Student: The target is 7,8-dihydroneopterin aldolase from Nitriliruptoria: MGAGDRIELVGLRAYGRHGVQPEEHTRGQPFVVDVTLSVDLRGAGASDALRDTVDYGALADRVRAAITDTRFDLIEALAEHVAGLALDEPRVEEASVRVAKPHAPVPADVGEVAVSVTRSRESAS

The starting nanobody is: QVQLQESGGGLVQPGGSLRLSCAASGSISSLPLMGWYRQPPGKQREWVATIYRSGSINYADSVKGRFAISRDNAKNTVYLQMNDLKPEDTAVYYCNALKGDRYSWGQGTQVTVSS

Folding the sequences together gives this model.
């Protein structure tokens, strides 16, 4: 595997209804998701062939659909779901997912609330 | 490490039913989640359903009302009951599980829906 090779989906924004507060379920709010995929890019870089890389456009659409078409109480669960979607791609060895609520309804004056998870594929021997 | 083995695939007519099983090599009661994905011919893999340790469940829209995921902790097995099968449900079905920070997938079982 190429050390440090990554594909990044940065700043994917969509409205969703995740959260425990009633207004989050009825009004919704924006969510911003970043996905970083650890993938060996040497093959795709040498071949210039789509079959040798991750279809990041399709993955981005699946992540957008996860934000809009699912409902979790916790953004930790949404982040986990997105990590599973990313790692379903066989070429992805590790996925880091950040899910942010820029307008989270919290009593403190914070810029945003976000969670990050990192998950990997079980090694084949 | 969780090793997973799917079974129950086969050939079925449209409108028919199948139940897929995913047997785990160890206890599943403490695993945060298990789920099913599928890969239709010539298409990318897609998510189908997830069951969480809490018993909560999420389904892809395309299978809601037709598919049911469940688990039996005593048998360390997760099931996917597939009803009202359609030709577009033809795919290799894979189960997965999360343990710690690592996901594992099984080898897959073929489901073919054809008249």
């Amino acid at each position: 595997m190429g050390a440090g090779d990554r594909i990044e989906l940065v700043g994917l924004r969509a409205y969703g209804r995740h959260g425990v507060q009633p207004e989050e379920h009825t009004r919704g709010q924006p969510f911003v998701v970043d996905v970083t995929l650890s993938v060996d890019l040497r093959g795709a870089g040498a071949s210039d062939a789509l079959r040798d890389t991750v279809d990041y456009g399709a993955l981005a659409d699946r992540v957008r659909a996860a934000i809009t078409d699912t409902r979790f109480d916790l953004i930790e669960a949404l982040a986990e779901h997105v990590a599973g979607l990313a790692l379903d791609e066989p070429r992805v060895e590790e996925a880091s997912v950040r899910v942010a609520k820029p307008h989270a309804p919290v009593p403190a004056d914070v810029g945003e609330v976000a969670v990050s998870v990192t998950r990997s594929r079980e090694s084949a021997s | 490490q969780v090793q997973l083995q799917e079974s129950g695939g086969g050939l079925v007519q449209p409108g028919g039913s199948l139940r897929l099983s995913c047997a785990a090599s160890g206890s599943i009661s403490s695993l945060p989640l298990m789920g099913w994905y599928r890969q239709p011919p010539g298409k990318q893999r897609e998510w189908v359903a997830t069951i969480y340790r809490s018993g909560s469940i999420n389904y892809a829209d395309s299978v809601k009302g037709r598919f049911a995921i469940s688990r039996d902790n005593a048998k360390n097995t997760v099931y996917l009951q597939m009803n009202d099968l359609k030709p577009e449900d033809t795919a290799v079905y894979y189960c997965n599980a999360l343990k710690g920070d690592r996901y594992s997938w099984g080898q897959g079982t073929q489901v073919t829906v054809s008249s």

Tutor: All structures and binding outcomes here come from computation, not measurement.

Student: Numbering sequentially along each chain, the first replacement is L98G in the binder's CDR3, where leucine rests against target E80. What happens?

Tutor: Predicted affinity falls sharply, and no reliable binding arrangement emerges. Glycine removes the side chain and frees the backbone, so it may cost the loop both support and shape.

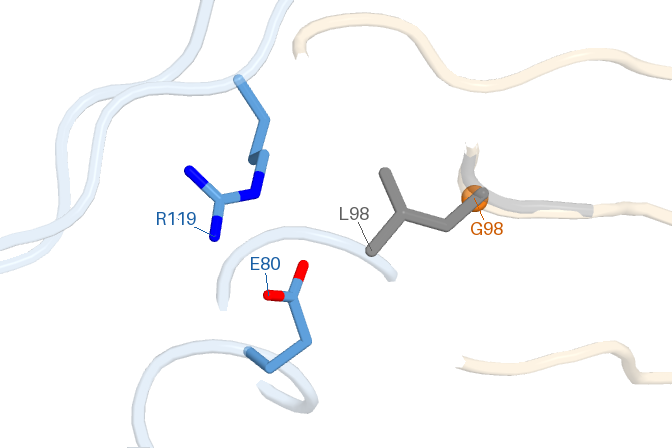
L98G overlaid on the parent's pose near target E80 and R119, with the old side chain gray, the new one orange and target residues blue. In every panel, a dashed line is a polar contact in that particular model; the description keeps to bonds found in a majority of the models.

Student: What about S104L? This CDR3 serine only grazes target E122.

Tutor: That variant comes out far behind in the prediction, with its placement uncertain. So faint a contact explains little, though the position may favor a small residue.

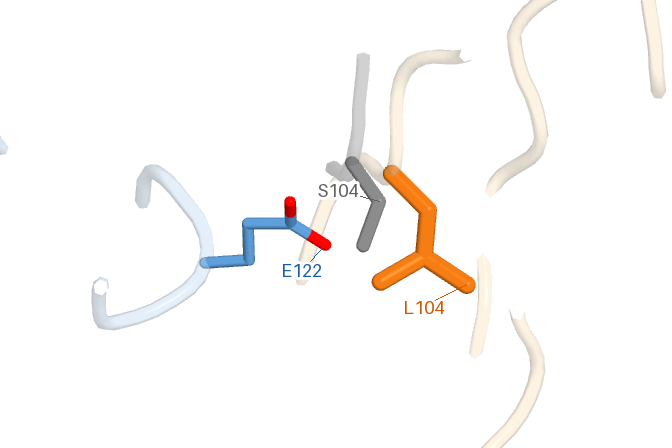
S104L beside target E122.

Student: Next is Y103T in CDR3. The tyrosine hydrogen-bonds to target E80, including its backbone, and lies against G84, L87 and R119. Its own backbone pairs with target S120 and E122.

Tutor: Predicted affinity drops steeply, and the complex has no dependable pose. Threonine is probably too short to fill the ring's space between the target's helix and strand.

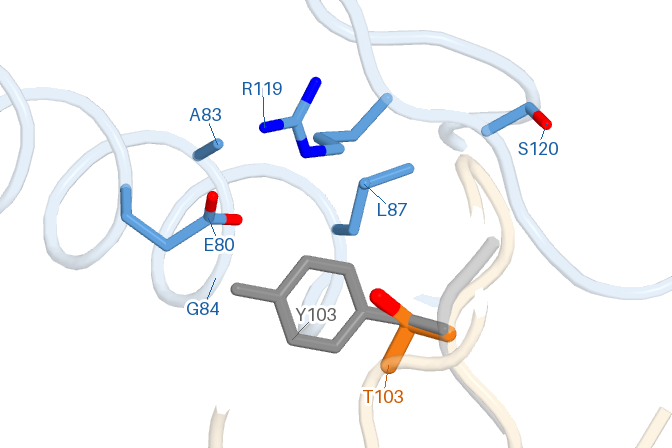
Y103T overlaid on the parent's pose, with target E80, A83, G84, L87, R119 and S120.

Student: How does G100T fare, at a CDR3 glycine that just brushes target R119?

Tutor: The prediction is essentially level, and the parent sequence stays. Threonine also just brushes R119. Elsewhere, binder W105 gains a hydrogen bond to target D88, while binder Q1 loses one to target E122. The position seems to accept this side chain without profiting from it.

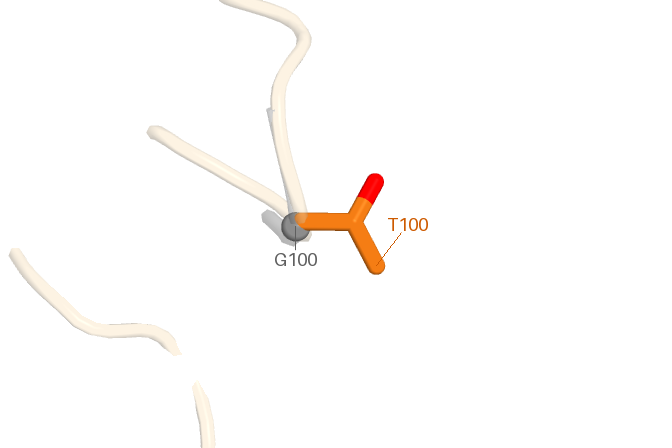
G100T, with no target residue close enough to be drawn.

Student: And D101Y? This CDR3 aspartate makes a backbone-to-backbone hydrogen bond with target S120.

Tutor: It falls far behind in the prediction, with no trustworthy pose. Tyrosine could in principle make the same backbone bond, so I suspect the bulky ring, or the loss of aspartate, disturbs the loop that presents it.

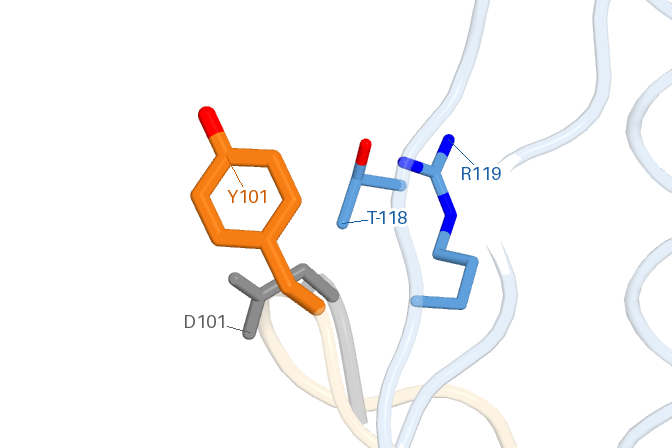
D101Y near target T118 and R119.

Student: What does S104E do, at the serine lightly touching target E122?

Tutor: Predicted affinity falls a long way, and the binder's placement is unresolved. Repulsion from E122 could contribute, but neutral leucine also fares badly, so size is the simpler shared explanation.

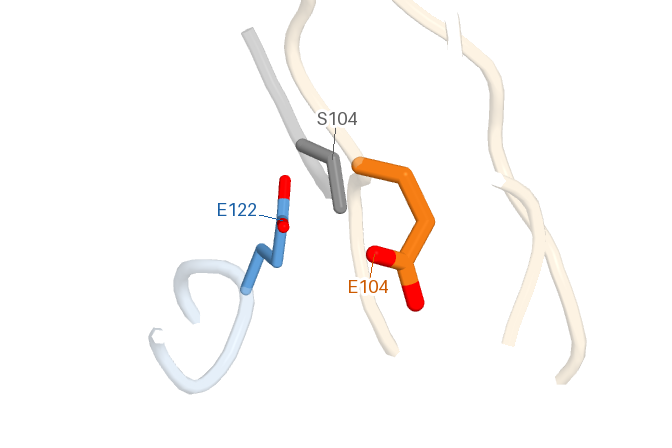
S104E beside target E122.

Student: Now T50I, in CDR2. The threonine has no consistent contact with the target.

Tutor: This variant comes out ahead in the prediction and becomes the parent sequence. Isoleucine settles against target H81. It keeps threonine's branched shape but has a longer, nonpolar reach, which plausibly suits the histidine ring.

Other contacts shift too. Binder Q44 hydrogen-bonds to target R62, binder W47 meets target T70, and binder Y52 hydrogen-bonds to the backbone of target A77. Meanwhile, binder L98 loses its contact with target E80, and binder Y103 loses a hydrogen bond to that residue while keeping the one to its backbone.

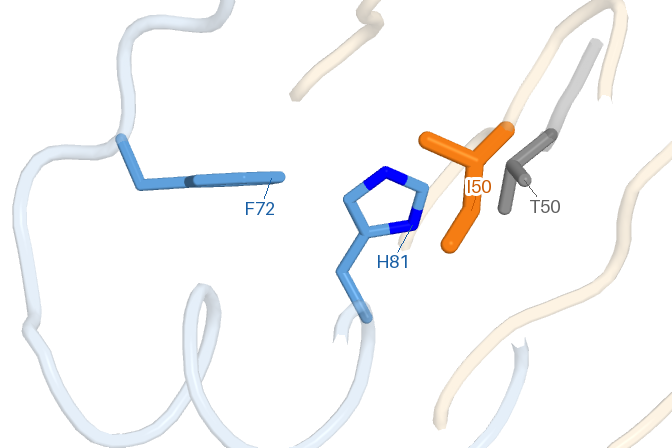
T50I with target F72 and H81.

Student: With I50 in place, what about R102I? This CDR3 arginine hydrogen-bonds to target S120 and the backbone of R121, and lies against E122 in a salt bridge.

Tutor: There is a large fall in predicted affinity. Isoleucine still touches E122 but cannot make those polar side-chain interactions, which probably explains the loss. A new salt bridge from binder D101 to target R119 and a hydrogen bond from binder S104 to target E122 do not compensate.

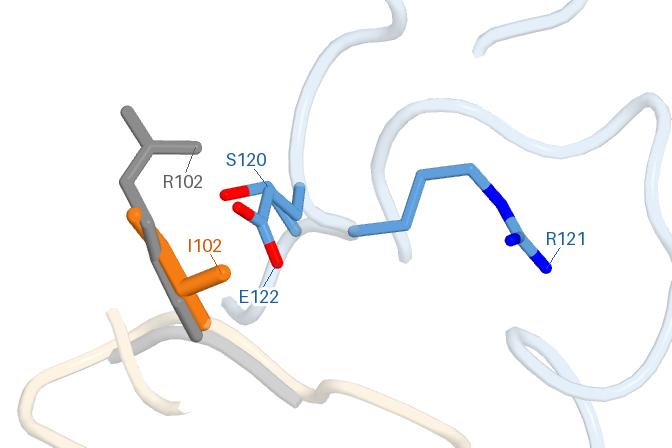
R102I with target S120, R121 and E122.

Student: What of D101F, at the aspartate whose backbone pairs with target S120?

Tutor: The prediction puts it far behind the parent sequence. The binder adopts a different pose, with phenylalanine against the target's A58, D61 and R62. Together with the tyrosine variant, this suggests that a large ring here is a poor fit for the original arrangement.

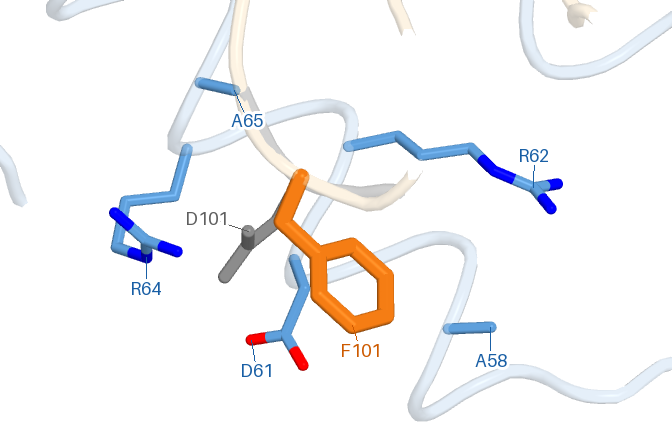
D101F, with the parent binder overlaid on the variant's pose, near target A58, D61, R62, R64 and A65.

Student: Then Y103W. The tyrosine now contacts target A83, G84, L87 and R119, hydrogen-bonds to the backbone of E80, and keeps its backbone pairing with S120 and E122.

Tutor: Predicted affinity falls heavily, leaving no convincing pose. Tryptophan is aromatic too, but its fused rings may be too broad for this space.

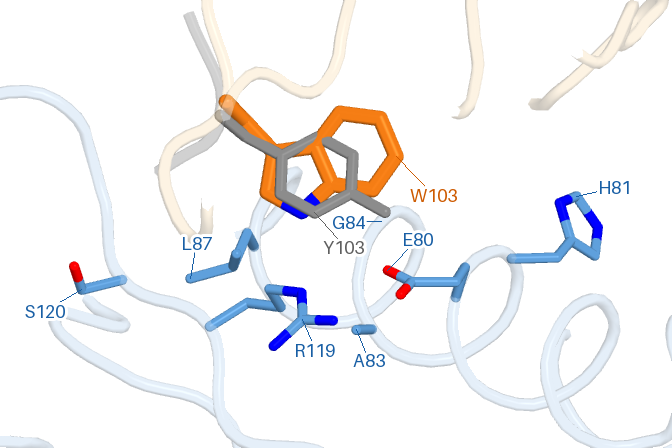
Y103W with target E80, H81, A83, G84, L87, R119 and S120.

Student: And Y103F, starting from those same tyrosine contacts?

Tutor: Predicted affinity rises, and F103 joins I50 in the parent sequence. Phenylalanine keeps the contacts with target A83, G84, L87 and R119 and the backbone pairing with S120 and E122. The hydrogen bond to E80's backbone disappears with the hydroxyl. I infer that the ring's fit is what matters, and that the hydroxyl does not repay the cost of burying a polar group.

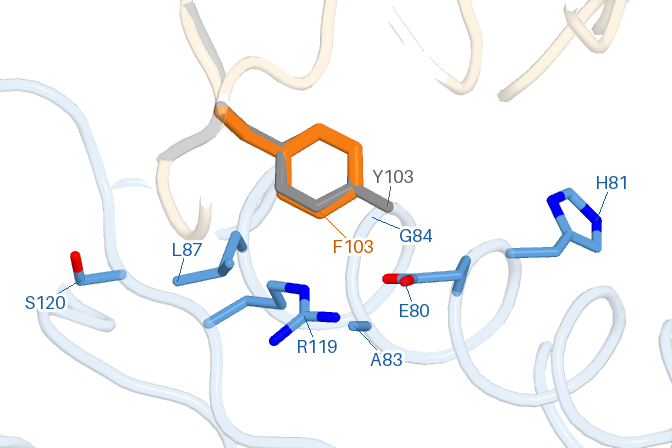
Y103F with target E80, H81, A83, G84, L87, R119 and S120.

Student: How about F103L? The phenylalanine sits against target A83, G84, L87 and R119, with its backbone bonded to the target's strand.

Tutor: Leucine lands far behind in the prediction, without a well-defined pose. Being nonpolar is apparently insufficient, perhaps because leucine lacks the ring's flat face and length.

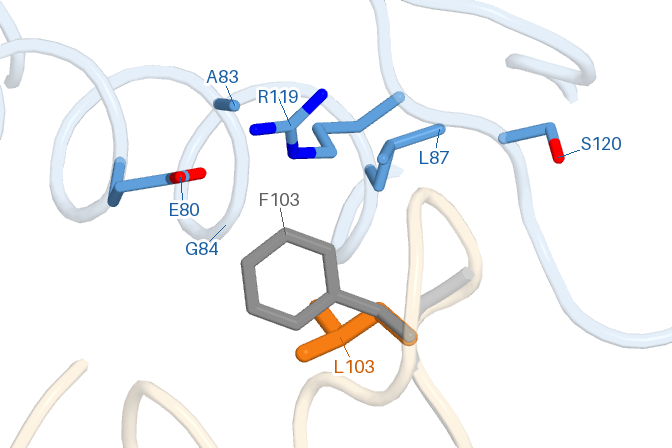
F103L overlaid on the parent's pose, with target E80, A83, G84, L87, R119 and S120.

Student: What happens with F103V, replacing the same ring between helix and strand?

Tutor: Predicted affinity drops greatly, and the placement is again unreliable. Valine generally suits strand-like backbones, but like threonine it probably leaves much of this space empty. The variants here point to a single six-membered aromatic ring.

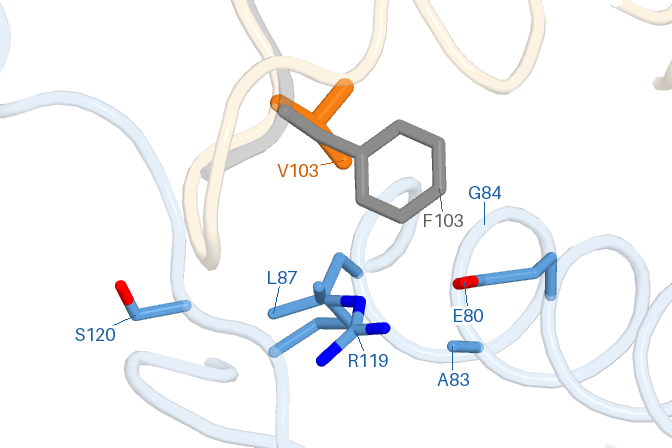
F103V overlaid on the parent's pose, with target E80, A83, G84, L87, R119 and S120.

Student: Next is Y52K in CDR2. The tyrosine leans on target F72 and A77 and hydrogen-bonds to the backbone of A77.

Tutor: It trails by a wide margin in the prediction, and no credible pose is found. A flexible, charged lysine is likely a poor substitute for a ring on this nonpolar patch, even with target E80 nearby.

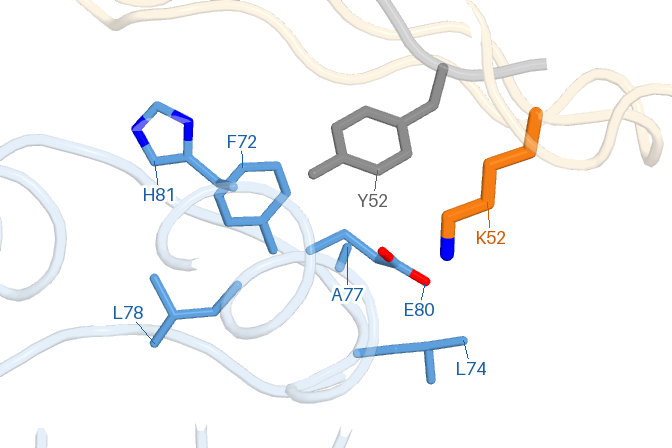
Y52K with target F72, L74, A77, L78, E80 and H81.

Student: What about P32G in CDR1? The proline makes no lasting contact with the target.

Tutor: It comes out ahead in the prediction, so the parent sequence now carries G32, I50 and F103. Glycine makes no steady contact either, but binder L98 regains its contact with target E80. The effect seems indirect: releasing proline's backbone constraint may let neighboring residues settle better.

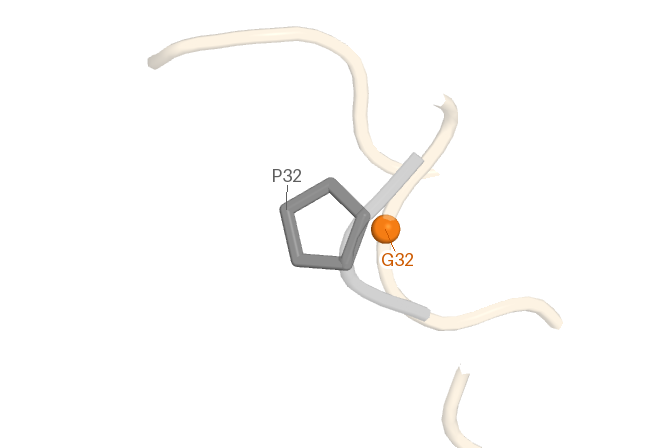
P32G, with no target residue close enough to be drawn.

Student: And L33I? This CDR1 leucine rests on target E80.

Tutor: Predicted affinity falls. Isoleucine only skims target H81, and binder L98 loses E80 again. Binder Y37 also loses both its packing and its hydrogen bond with target L85. Moving the branch closer to the backbone probably changes the reach enough to unsettle neighboring contacts.

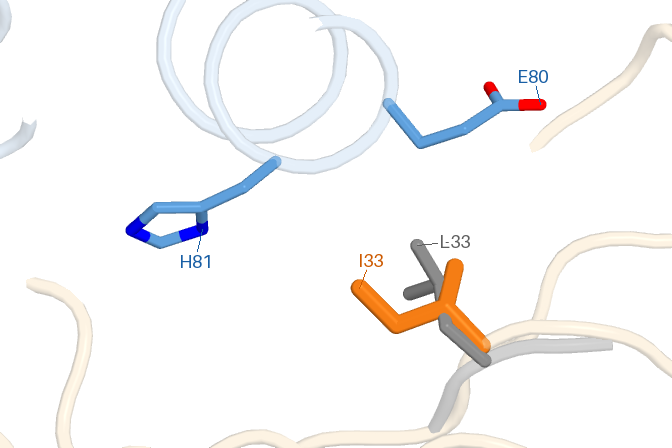
L33I with target E80 and H81.

Student: What does L33H do to that leucine contact with target E80?

Tutor: This variant comes out far behind in the prediction. Histidine still lies against E80, so that contact does not explain the drop. Taken with isoleucine, it suggests that leucine's particular nonpolar shape matters.

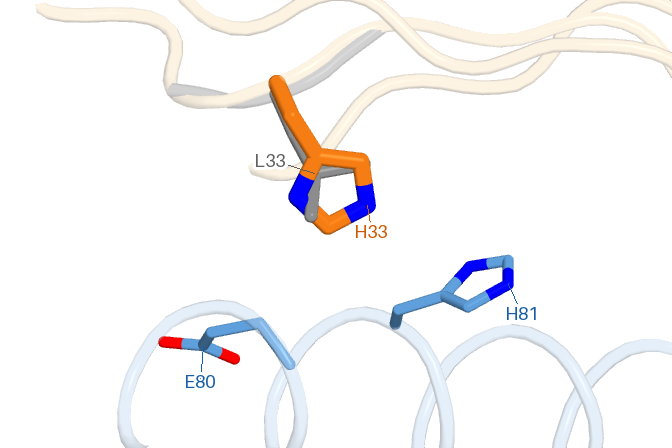
L33H with target E80 and H81.

Student: Which design is best overall?

Tutor: P32G+T50I+Y103F, which is far ahead of the starting nanobody in the prediction and has a confidently modelled interface. Its sequence is: QVQLQESGGGLVQPGGSLRLSCAASGSISSLGLMGWYRQPPGKQREWVAIIYRSGSINYADSVKGRFAISRDNAKNTVYLQMNDLKPEDTAVYYCNALKGDRFSWGQGTQVTVSS

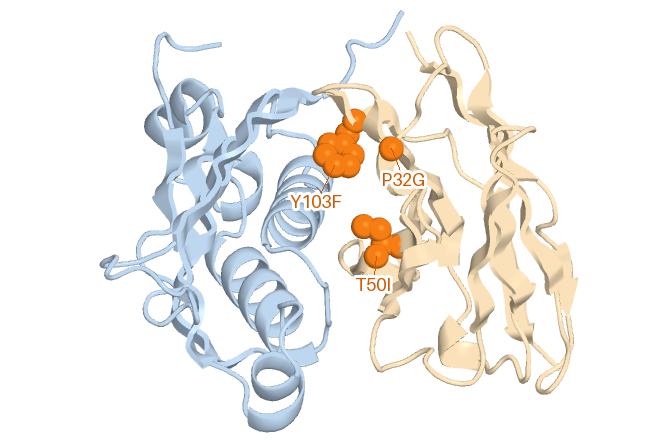
The whole final complex, with the target pale blue, the binder pale orange and the side chains that differ from the start as orange spheres.

Student: So what does this target want from a binder?

Tutor: The predictions favor phenylalanine at binder position 103, against target A83, G84, L87 and R119, with the CDR3 backbone at 101 and 103 paired to target S120 and E122. Beside it, they favor keeping D101, a small serine at 104, and arginine at 102 for polar contacts along that strand.

Along the target's helix, they favor leucines at binder 33 and 98 against E80, isoleucine at 50 against H81, and tyrosine at 52 against A77 and the adjacent F72. Glycine at binder 32 appears to help indirectly. The binder's framework also contributes, with Y37, R45, W47 and W105 covering the target's helix from H81 to D88, though no variant tests them.

The predictions argue against smaller or fused-ring side chains at binder 103, aromatic rings at 101, and leucine or glutamate at 104. They also disfavor trading away the arginine at 102, the ring at 52, or the leucine at either 33 or 98.